# An antibody Fv at the surface of a Burkholderia phage tail protein

The target is a phage tail protein from Burkholderia: MNKEQIFAAITPATHQEPIKALGGAKLRFKELSGDARESLTRNMGDDFSNARFEALVVVSTVVDDRDNPMFTLDDVAALRKSRATAISEMAAVSMRINNIGAAAEADAAKN

The starting Fv, numbered sequentially along each chain, is: VH: QVQLQESGPGLVKPSETLSLTCTVSGSSSREYSQHWVRQPPGKGLEGLGVINYKGKALYNSALMSRVTISKDNSKSQVSLKMSSLTAADTAVYYCARTWGFIFLWVWGQGTTVTVSS VL: DIQMTQSPSSLSASLGDRVTISCSASQGIGFGLNWYQQKPDGTVKLLIYYMEFQDSGVPSRFSGSGSGTDYTLTISSLQPEDIATYYCQQNFDVPLTFGGGTKLEIK

Predicted starting complex, target first:
Amino acid sequence: MNKEQIFAAITPATHQEPIKALGGAKLRFKELSGDARESLTRNMGDDFSNARFEALVVVSTVVDDRDNPMFTLDDVAALRKSRATAISEMAAVSMRINNIGAAAEADAAKN
Amino acid sequence: QVQLQESGPGLVKPSETLSLTCTVSGSSSREYSQHWVRQPPGKGLEGLGVINYKGKALYNSALMSRVTISKDNSKSQVSLKMSSLTAADTAVYYCARTWGFIFLWVWGQGTTVTVSS
Amino acid sequence: DIQMTQSPSSLSASLGDRVTISCSASQGIGFGLNWYQQKPDGTVKLLIYYMEFQDSGVPSRFSGSGSGTDYTLTISSLQPEDIATYYCQQNFDVPLTFGGGTKLEIK
Repeated sequence: MNKEQIFAAITPATHQEPIKALGGAKLRFKELSGDARESLTRNMGDDFSNARFEALVVVSTVVDDRDNPMFTLDDVAALRKSRATAISEMAAVSMRINNIGAAAEADAAKN
Repeated sequence: QVQLQESGPGLVKPSETLSLTCTVSGSSSREYSQHWVRQPPGKGLEGLGVINYKGKALYNSALMSRVTISKDNSKSQVSLKMSSLTAADTAVYYCARTWGFIFLWVWGQGTTVTVSS
Repeated sequence: DIQMTQSPSSLSASLGDRVTISCSASQGIGFGLNWYQQKPDGTVKLLIYYMEFQDSGVPSRFSGSGSGTDYTLTISSLQPEDIATYYCQQNFDVPLTFGGGTKLEIK
């Protein structure tokens, strides 16, 4: 496997997922790059709010048809004032496609 | 892959201060937070508090007067101190890793602390 | 703090049985409910996050459901390795709080 093949294989992919809170409408979720994950953490600052974290996850991953961000940091306040169940569902889907919390159990099972 | 290992004294006397260390190995901890969770014998899990990547901590309100969580990024360590120990503080103590304070996806093995004369 | 109430406190079932464990929150927590498995040796692992999503490598027989304040962990066909204590945990607000646990044994 050469350098170009490796980079193509590790390019963040986009996933289309239905959202129950939106009547089953499909949204596009892009995998987080390492830089995007670091930016998300920095944008949390000293805050311990899971509502803010969920909004930042949505901002960092939901994209339009051209893979451009659907939301920006300026939208965080509005997202936090929106229906909490909808934002939580979108964040949960984003975490699933990014395998957040995954892998440790699979490695342990390989004994 | 990330591993967490707790270490501490095992046996401590009442009224003393407990000092535990969680050593983090594997990937960078700059984007993650760490929790301390304990389990008294025959009882359930109780969260003690969380420390974010910048070293700011938030505590369980019932214990906040006695508990301090700190971190030393140069040693990849997170510490727990608990003062004024009683027999009720006898428990297995775990450290665990989270992202955004949502869920605890990597847990240490736990370390047993007995508070006894 | 959000109080989590788990039932039953212990449960005995036969291999292959469908097992359900319930968890109730003192207020609405939406998707903010996780499930953990604690093996007899004390090892704790995440099973289900955000109510219904399996952690990677978790067997498909484990599923979560619920809404509002009432949540269920289901094991569709009980296996010998599922002997453990199961805890729910809310992530809606800090501090994170856990249910009292459900000890699962095989008849």

Nothing here rests on measurement, and every structure and outcome is a computed prediction.

## The VH loops around target T41 and F53

Round 1 combines VH Y53R and G100D with VL F53L and F92L. Predicted affinity falls relative to the starting design, which remains the template for further changes. VH R53 hydrogen-bonds to the backbone of target T41 and G45, where tyrosine packed against T41, and VL L53 keeps target R96 but trades A92 for M95. VH D100 and VL L92 make only glancing contact. The pose shifts, breaking the salt bridge from VH K54 to target D46, so the cost cannot be traced to one change.

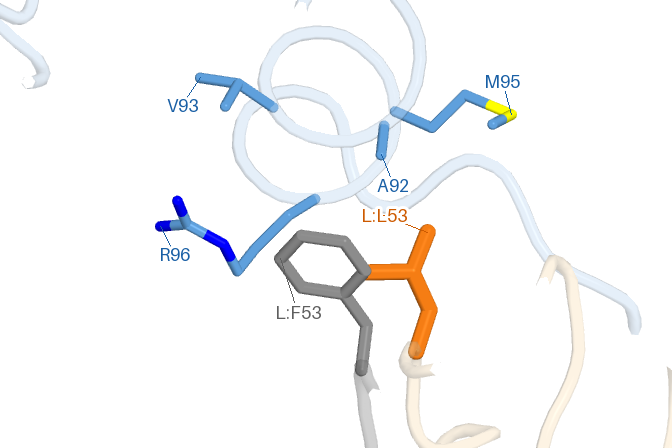
VL F53L beside target A92, V93, M95 and R96, with the old side chain gray, the new one orange and target residues blue. Only one of the repeated predictions is pictured each time, with dashes for its possible hydrogen bonds; the text counts only contacts that most of the models share.

Round 2 brings VH A57W, W99F and I102H, and predicted binding comes out weaker than for the template. VH W99 lies against a hydrophobic patch of target L32, L40, F53 and I100. In a shifted pose, the smaller phenylalanine leaves this patch for target E105, a plausible source of the loss. VH H102 adds a hydrogen bond to target N50, while VH W57 only grazes target F48.

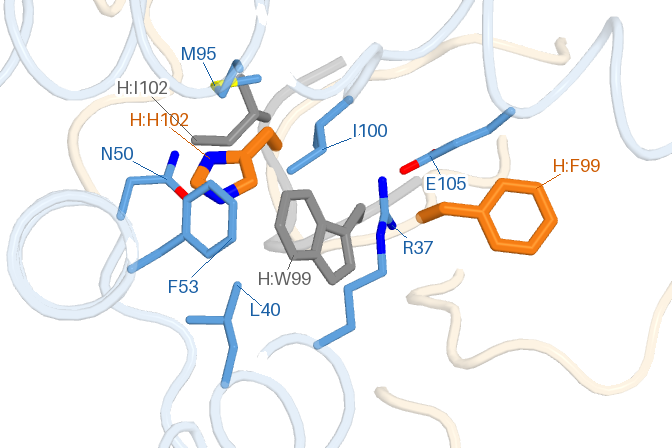
VH W99F and I102H with target L40, N50, F53, I100 and E105.

## VL and the helices bearing target E54 and S88

Round 3 examines VL F31L alone, and the result is a large predicted gain, making this variant the template. Leucine packs against target S88 and E89 just as phenylalanine does. It may fit this helical surface more comfortably than a rigid ring, but the contacts do not explain the size of the effect.

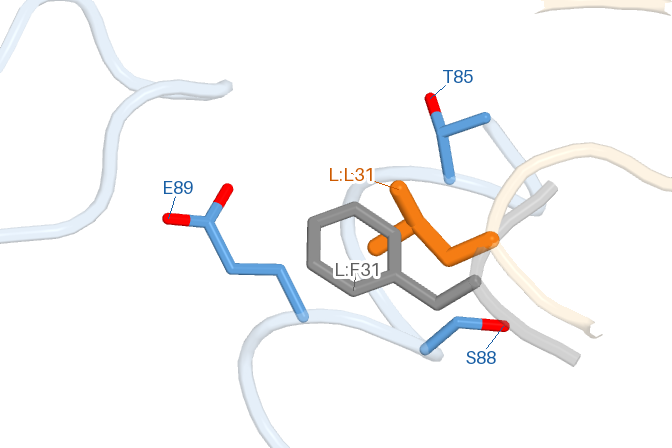
VL F31L with target T85, S88 and E89.

With VH E31L, VL G32R and VL D55F in round 4, the modelled hold on the target tightens, and all three are carried forward. VL R32 forms a salt bridge with target E54, where glycine had no side chain to offer. VL F55 rests on target G101, which aspartate only brushed. VH L31 keeps target T41 and also reaches E38, removing a negative charge near that acidic residue. Each could contribute, and the gain comes despite a lost hydrogen bond from VH Y32 to target R37.

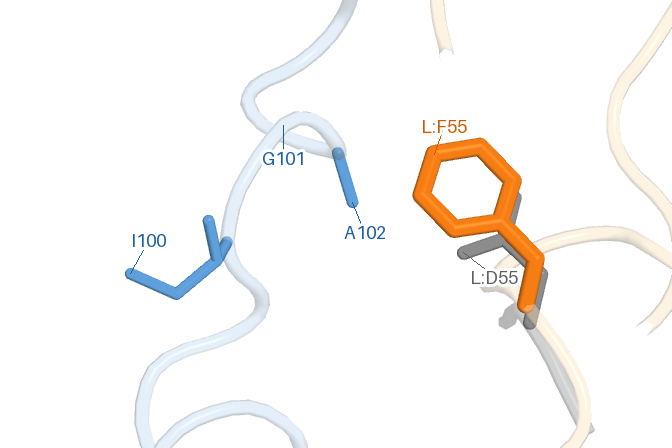
VL D55F with target I100, G101 and A102.

In round 5, the VL N91H variant, set against the template, is predicted to be a roughly equivalent binder and is not adopted. Both residues hydrogen-bond to target N50 through their own backbone, which may be why the exchange matters little.

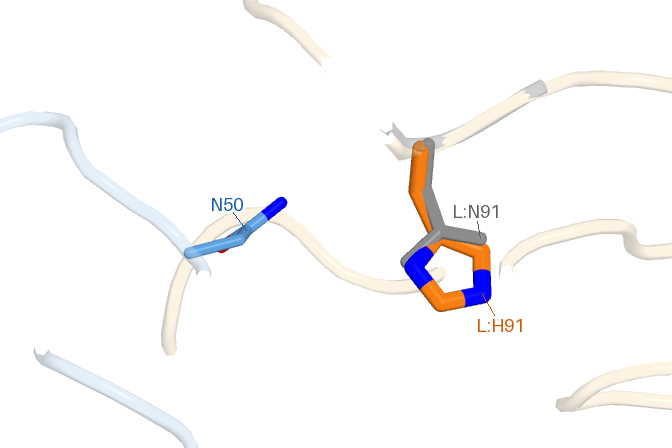
VL N91H with target N50.

## The flanks of the hydrophobic patch

Round 6 assesses VH L58Y, VH I102R and VL Y49M, and the variant is predicted to underperform the template by a wide margin. No reliable bound arrangement emerges, so only the old contacts can be read. VH L58 packs against target F48, VH I102 against target F53 and M95, and framework residue VL Y49 hydrogen-bonds to the backbone of target R96. Arginine may be ill suited to the nonpolar neighbors of VH 102, and methionine lacks the hydroxyl of tyrosine.

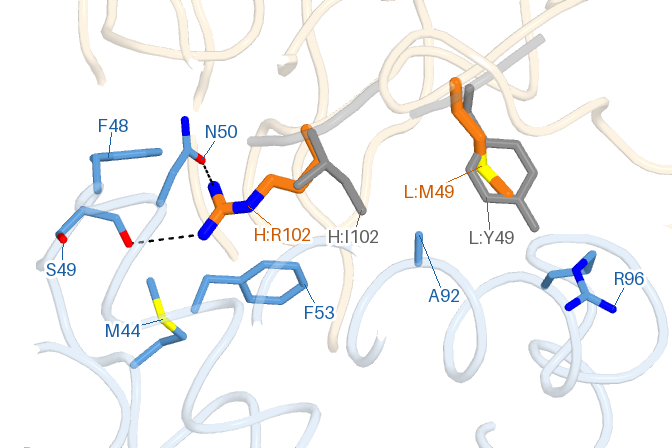
VH I102R and VL Y49M with target F48, N50, F53, A92 and R96.

For the VH Y53I, L58I and W99L variant of round 7, predicted affinity falls steeply. The isoleucines preserve packing against target T41 and F48. Leucine at VH 99 still reaches target F53 and I100, but gives up L32, L40 and the hydrogen bond that tryptophan makes to T41 in this template. The patch seems to need a broad side chain, although the other changes may share the cost.

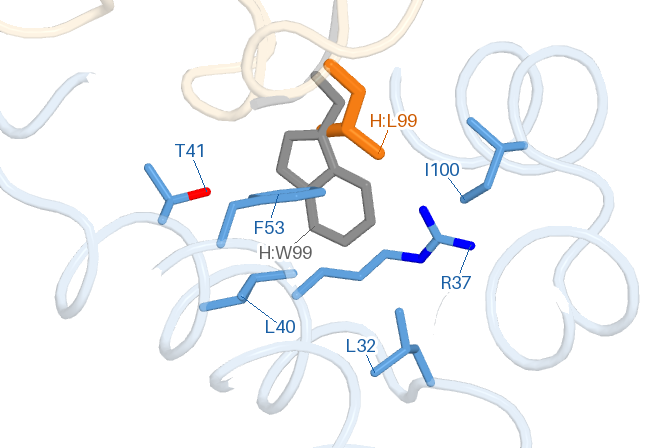
VH W99L with target L32, L40, T41, F53 and I100.

With VL Y50L alone in round 8, predicted binding comes out far weaker than for the template. Tyrosine hydrogen-bonds to target E54 and packs against E54, S88, A92 and M95, bridging two helices. Leucine only skims this surface, and nearby VL L31 slips off target S88 and E89. The loss belongs to this one change, and probably reflects the tyrosine's reach, its hydroxyl or both.

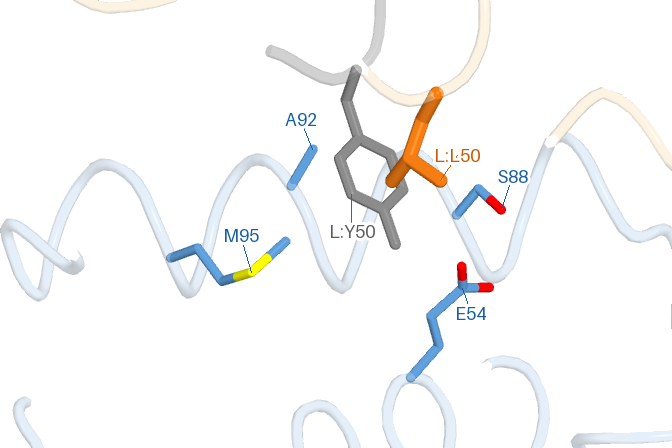
VL Y50L with target E54, S88, A92 and M95.

## The edges at target F48 and A92

Round 9 examines VH L31Y, N52P and Y53I, and the result is a large predicted loss. VH Y31 keeps target E38 but leaves T41, while VH P52 and I53 retain their predecessors' partners, target F48 and T41. Their neighbors are disturbed: VH V50 parts from target F48, and VH K54 and K56 lose their grip on target D46. Proline may distort CDR-H2, though it is not tested alone.

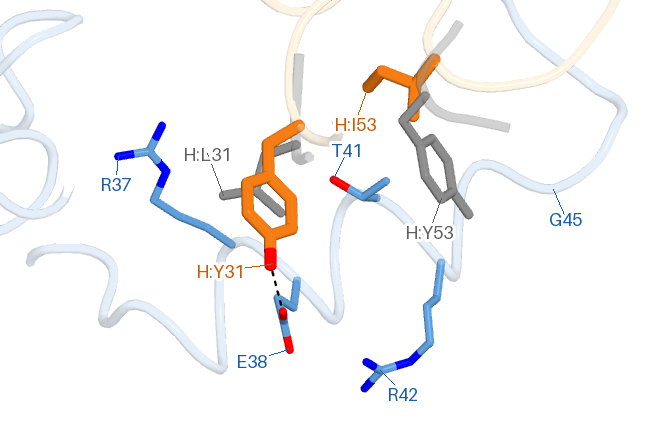
VH L31Y and Y53I with target R37, E38, T41 and G45.

With VH N52L and VL G30Y, Y50F and F55V in round 10, the modelled hold loosens sharply. The complex cannot be placed with confidence. Phenylalanine at VL 50 lacks the hydroxyl that bonds to target E54, and tyrosine adds bulk where VL G30 grazes target T85. The other changes replace residues that rest on target F48 and G101, so several causes are possible.

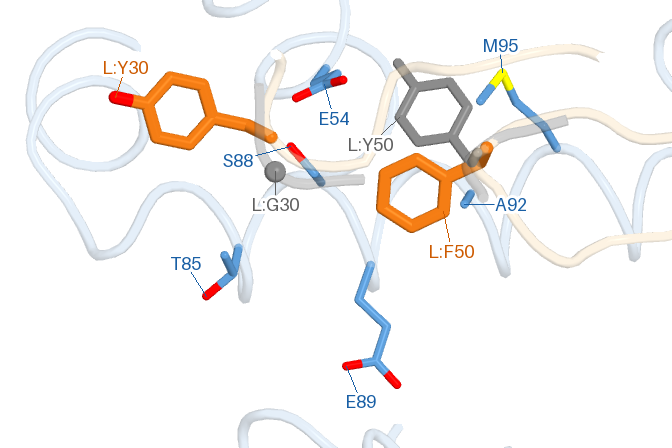
VL Y50F and G30Y with target E54, T85, S88, E89, A92 and M95.

In round 11, the variant with VH F103Y, VL L31V and VL Y49V is predicted to be a much weaker binder than the template. VH Y103 trades packing on target I100 for a hydrogen bond to its backbone and contact with M95. Both valines seem too short: VL V31 only brushes target T85 and S88, and VL V49 loses the bond to target R96. VL F53 also lifts off target V93 and R96.

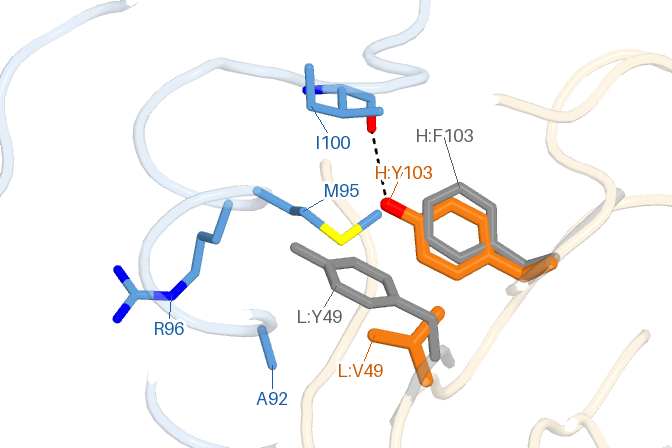
VH F103Y and VL Y49V with target A92, M95, R96 and I100.

## CDR-H3 and the surface around target N50

Round 12 assesses VH L31F, K54E and F101L with VL Y50H, and the variant is predicted to underperform the template badly. Its position on the target is too uncertain to yield contacts. VH E54 would put a negative charge where lysine pairs with target D46, and histidine may not span the surface that VL Y50 covers. The template's VH L31 and F101 pack against target T41 and F48 respectively, and the effect of replacing them is unresolved.

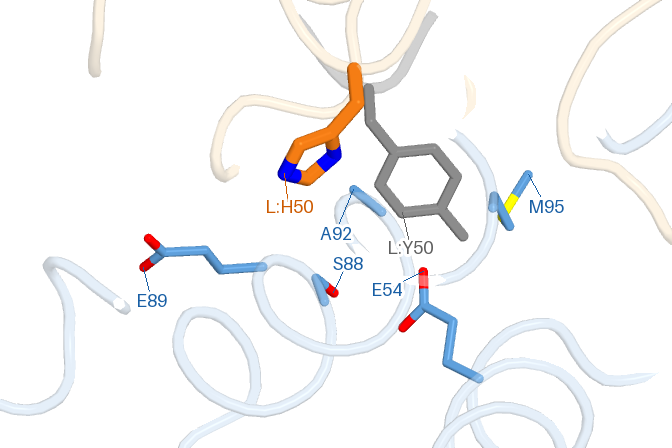
VL Y50H with target E54, S88, A92 and M95.

For the round 13 variant, with VH G100Y, VH I102F and VL Y50K, predicted affinity drops far below the template's. VH Y100 gains packing on target M44 and F53, and VH F102 extends its reach to target N50 and A102. VL K50, however, forms no salt bridge with target E54 and hardly meets it. The pose shifts, and VH L31 leaves target E38 and T41. An opposite charge appears to be no substitute for the fit of VL Y50, though the added bulk could also displace the Fv.

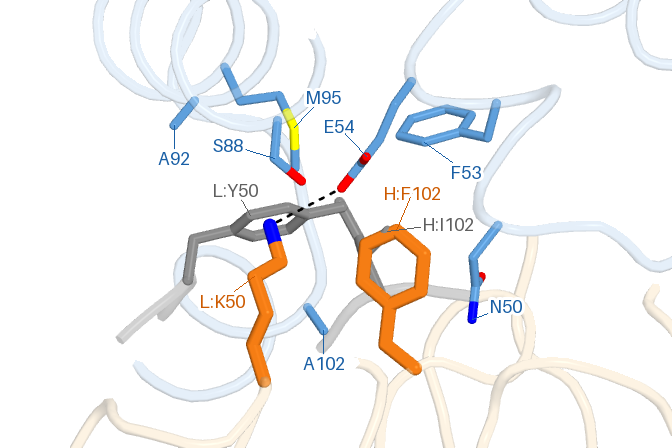
VH I102F and VL Y50K with target N50, F53, E54, S88 and M95.

With VH S33W, F101P, I102S and W105D in round 14, predicted binding comes out stronger, and this variant becomes the template. VH W33 packs against target M44 and F48, where serine had no lasting contact. VH P101 leaves F48 for target N50 and F53, keeps the backbone hydrogen bond to N50, and may stiffen the loop. VH S102 retains target M95, while VH D105 stays on target G101 but loses the hydrogen bonds of tryptophan. VH L31 settles against target L40 and M44. Better nonpolar coverage may explain the gain, which survives loss of the salt bridge from VH K54 to target D46.

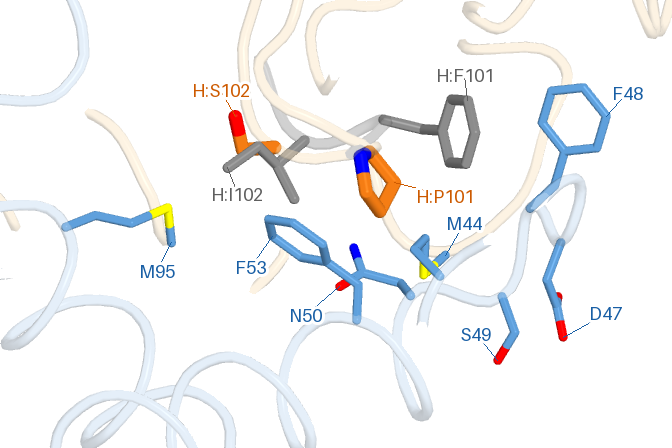
VH F101P and I102S with target M44, F48, N50, F53 and M95.

## The polar contacts at target E54 and R37

Round 15 examines VL R32I, Y49T and N91Q, and the result is a large predicted loss against the new template. Isoleucine cannot reproduce the salt bridge from VL R32 to target E54. VL Q91 loses the backbone hydrogen bond to target N50, so that bond does not survive every set of changes. VL T49 gives up what is by now only a faint contact. Weakened polar anchoring is a likely cause.

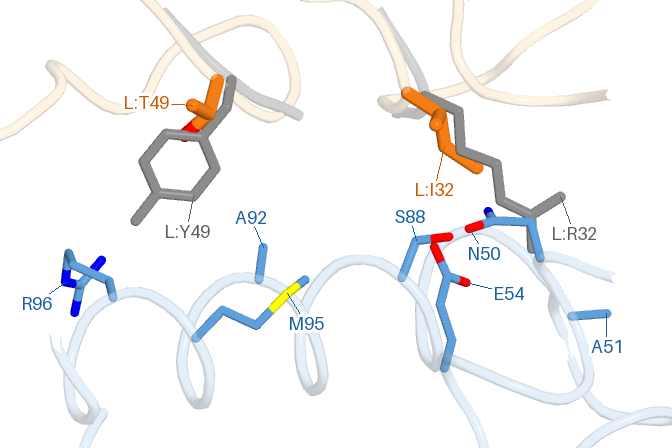
VL R32I and Y49T with target N50, E54, A92, M95 and R96.

With VH L31E, Y53S and W99F plus VL R32Y in round 16, the modelled hold loosens, and the template stands. VH E31 gains a salt bridge to target R37 but abandons L40, M44 and F53. VH F99 keeps part of the hydrophobic patch while losing target L32, V57 and M95, and VH S53 scarcely reaches target T41. VL Y32 replaces a salt bridge with hydrogen bonds to target E54 and S88. The new polar contacts apparently do not repay the lost packing.

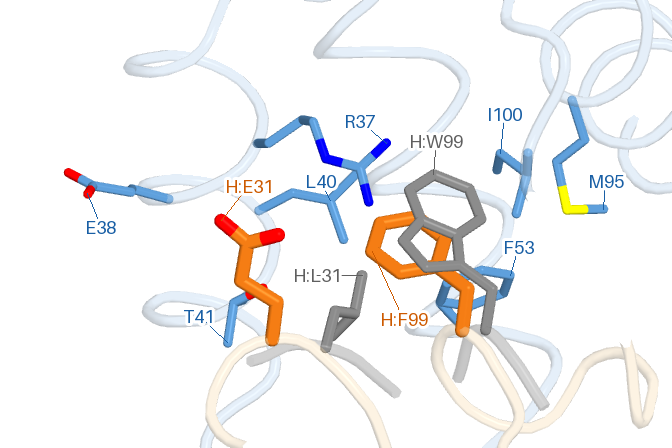
VH W99F and L31E with target R37, L40, F53, M95 and I100.

## The interface as a whole

The best design is the round 14 variant, which also carries the changes of rounds 3 and 4. It has a confidently modelled interface and is predicted to bind far better than the starting Fv.

Its sequence is: VH: QVQLQESGPGLVKPSETLSLTCTVSGSSSRLYWQHWVRQPPGKGLEGLGVINYKGKALYNSALMSRVTISKDNSKSQVSLKMSSLTAADTAVYYCARTWGPSFLDVWGQGTTVTVSS VL: DIQMTQSPSSLSASLGDRVTISCSASQGIGLRLNWYQQKPDGTVKLLIYYMEFQFSGVPSRFSGSGSGTDYTLTISSLQPEDIATYYCQQNFDVPLTFGGGTKLEIK

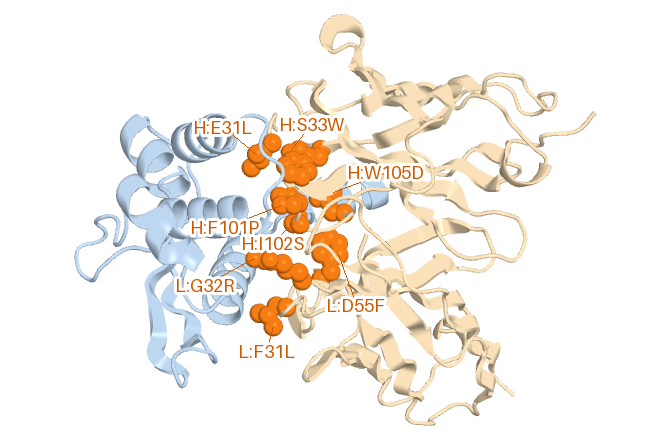
The whole final complex, with the target pale blue, the binder pale orange and side chains that differ from the start as orange spheres.

The predictions favor broad nonpolar coverage of target L32, L40, F53, V57, M95 and I100, supplied chiefly by tryptophan at VH 99. Every variant with a smaller residue there fares worse, although each carries other changes. Leucine at VH 31 and tryptophan at VH 33 extend this coverage over target M44 and F48, with CDR-H2 also packing against F48.

On the VL side, the firmest evidence favors tyrosine at position 50, bonded to target E54, and leucine over phenylalanine at position 31, against target S88 and E89. Support from combined changes extends to arginine at VL 32 for a salt bridge to E54, phenylalanine at VL 55 over target G101, and a compact VH P101 and S102. Target N50 is held by backbone hydrogen bonds from VH 101 and VL 91, and the latter position accepts asparagine or histidine.

The predictions argue against replacing VL Y50, shrinking VH W99 or stripping polar partners from target E54 and N50. They also caution against trading nonpolar packing for peripheral polar contacts, since the templates improve even as bonds to target R37 and the salt bridge to D46 are lost.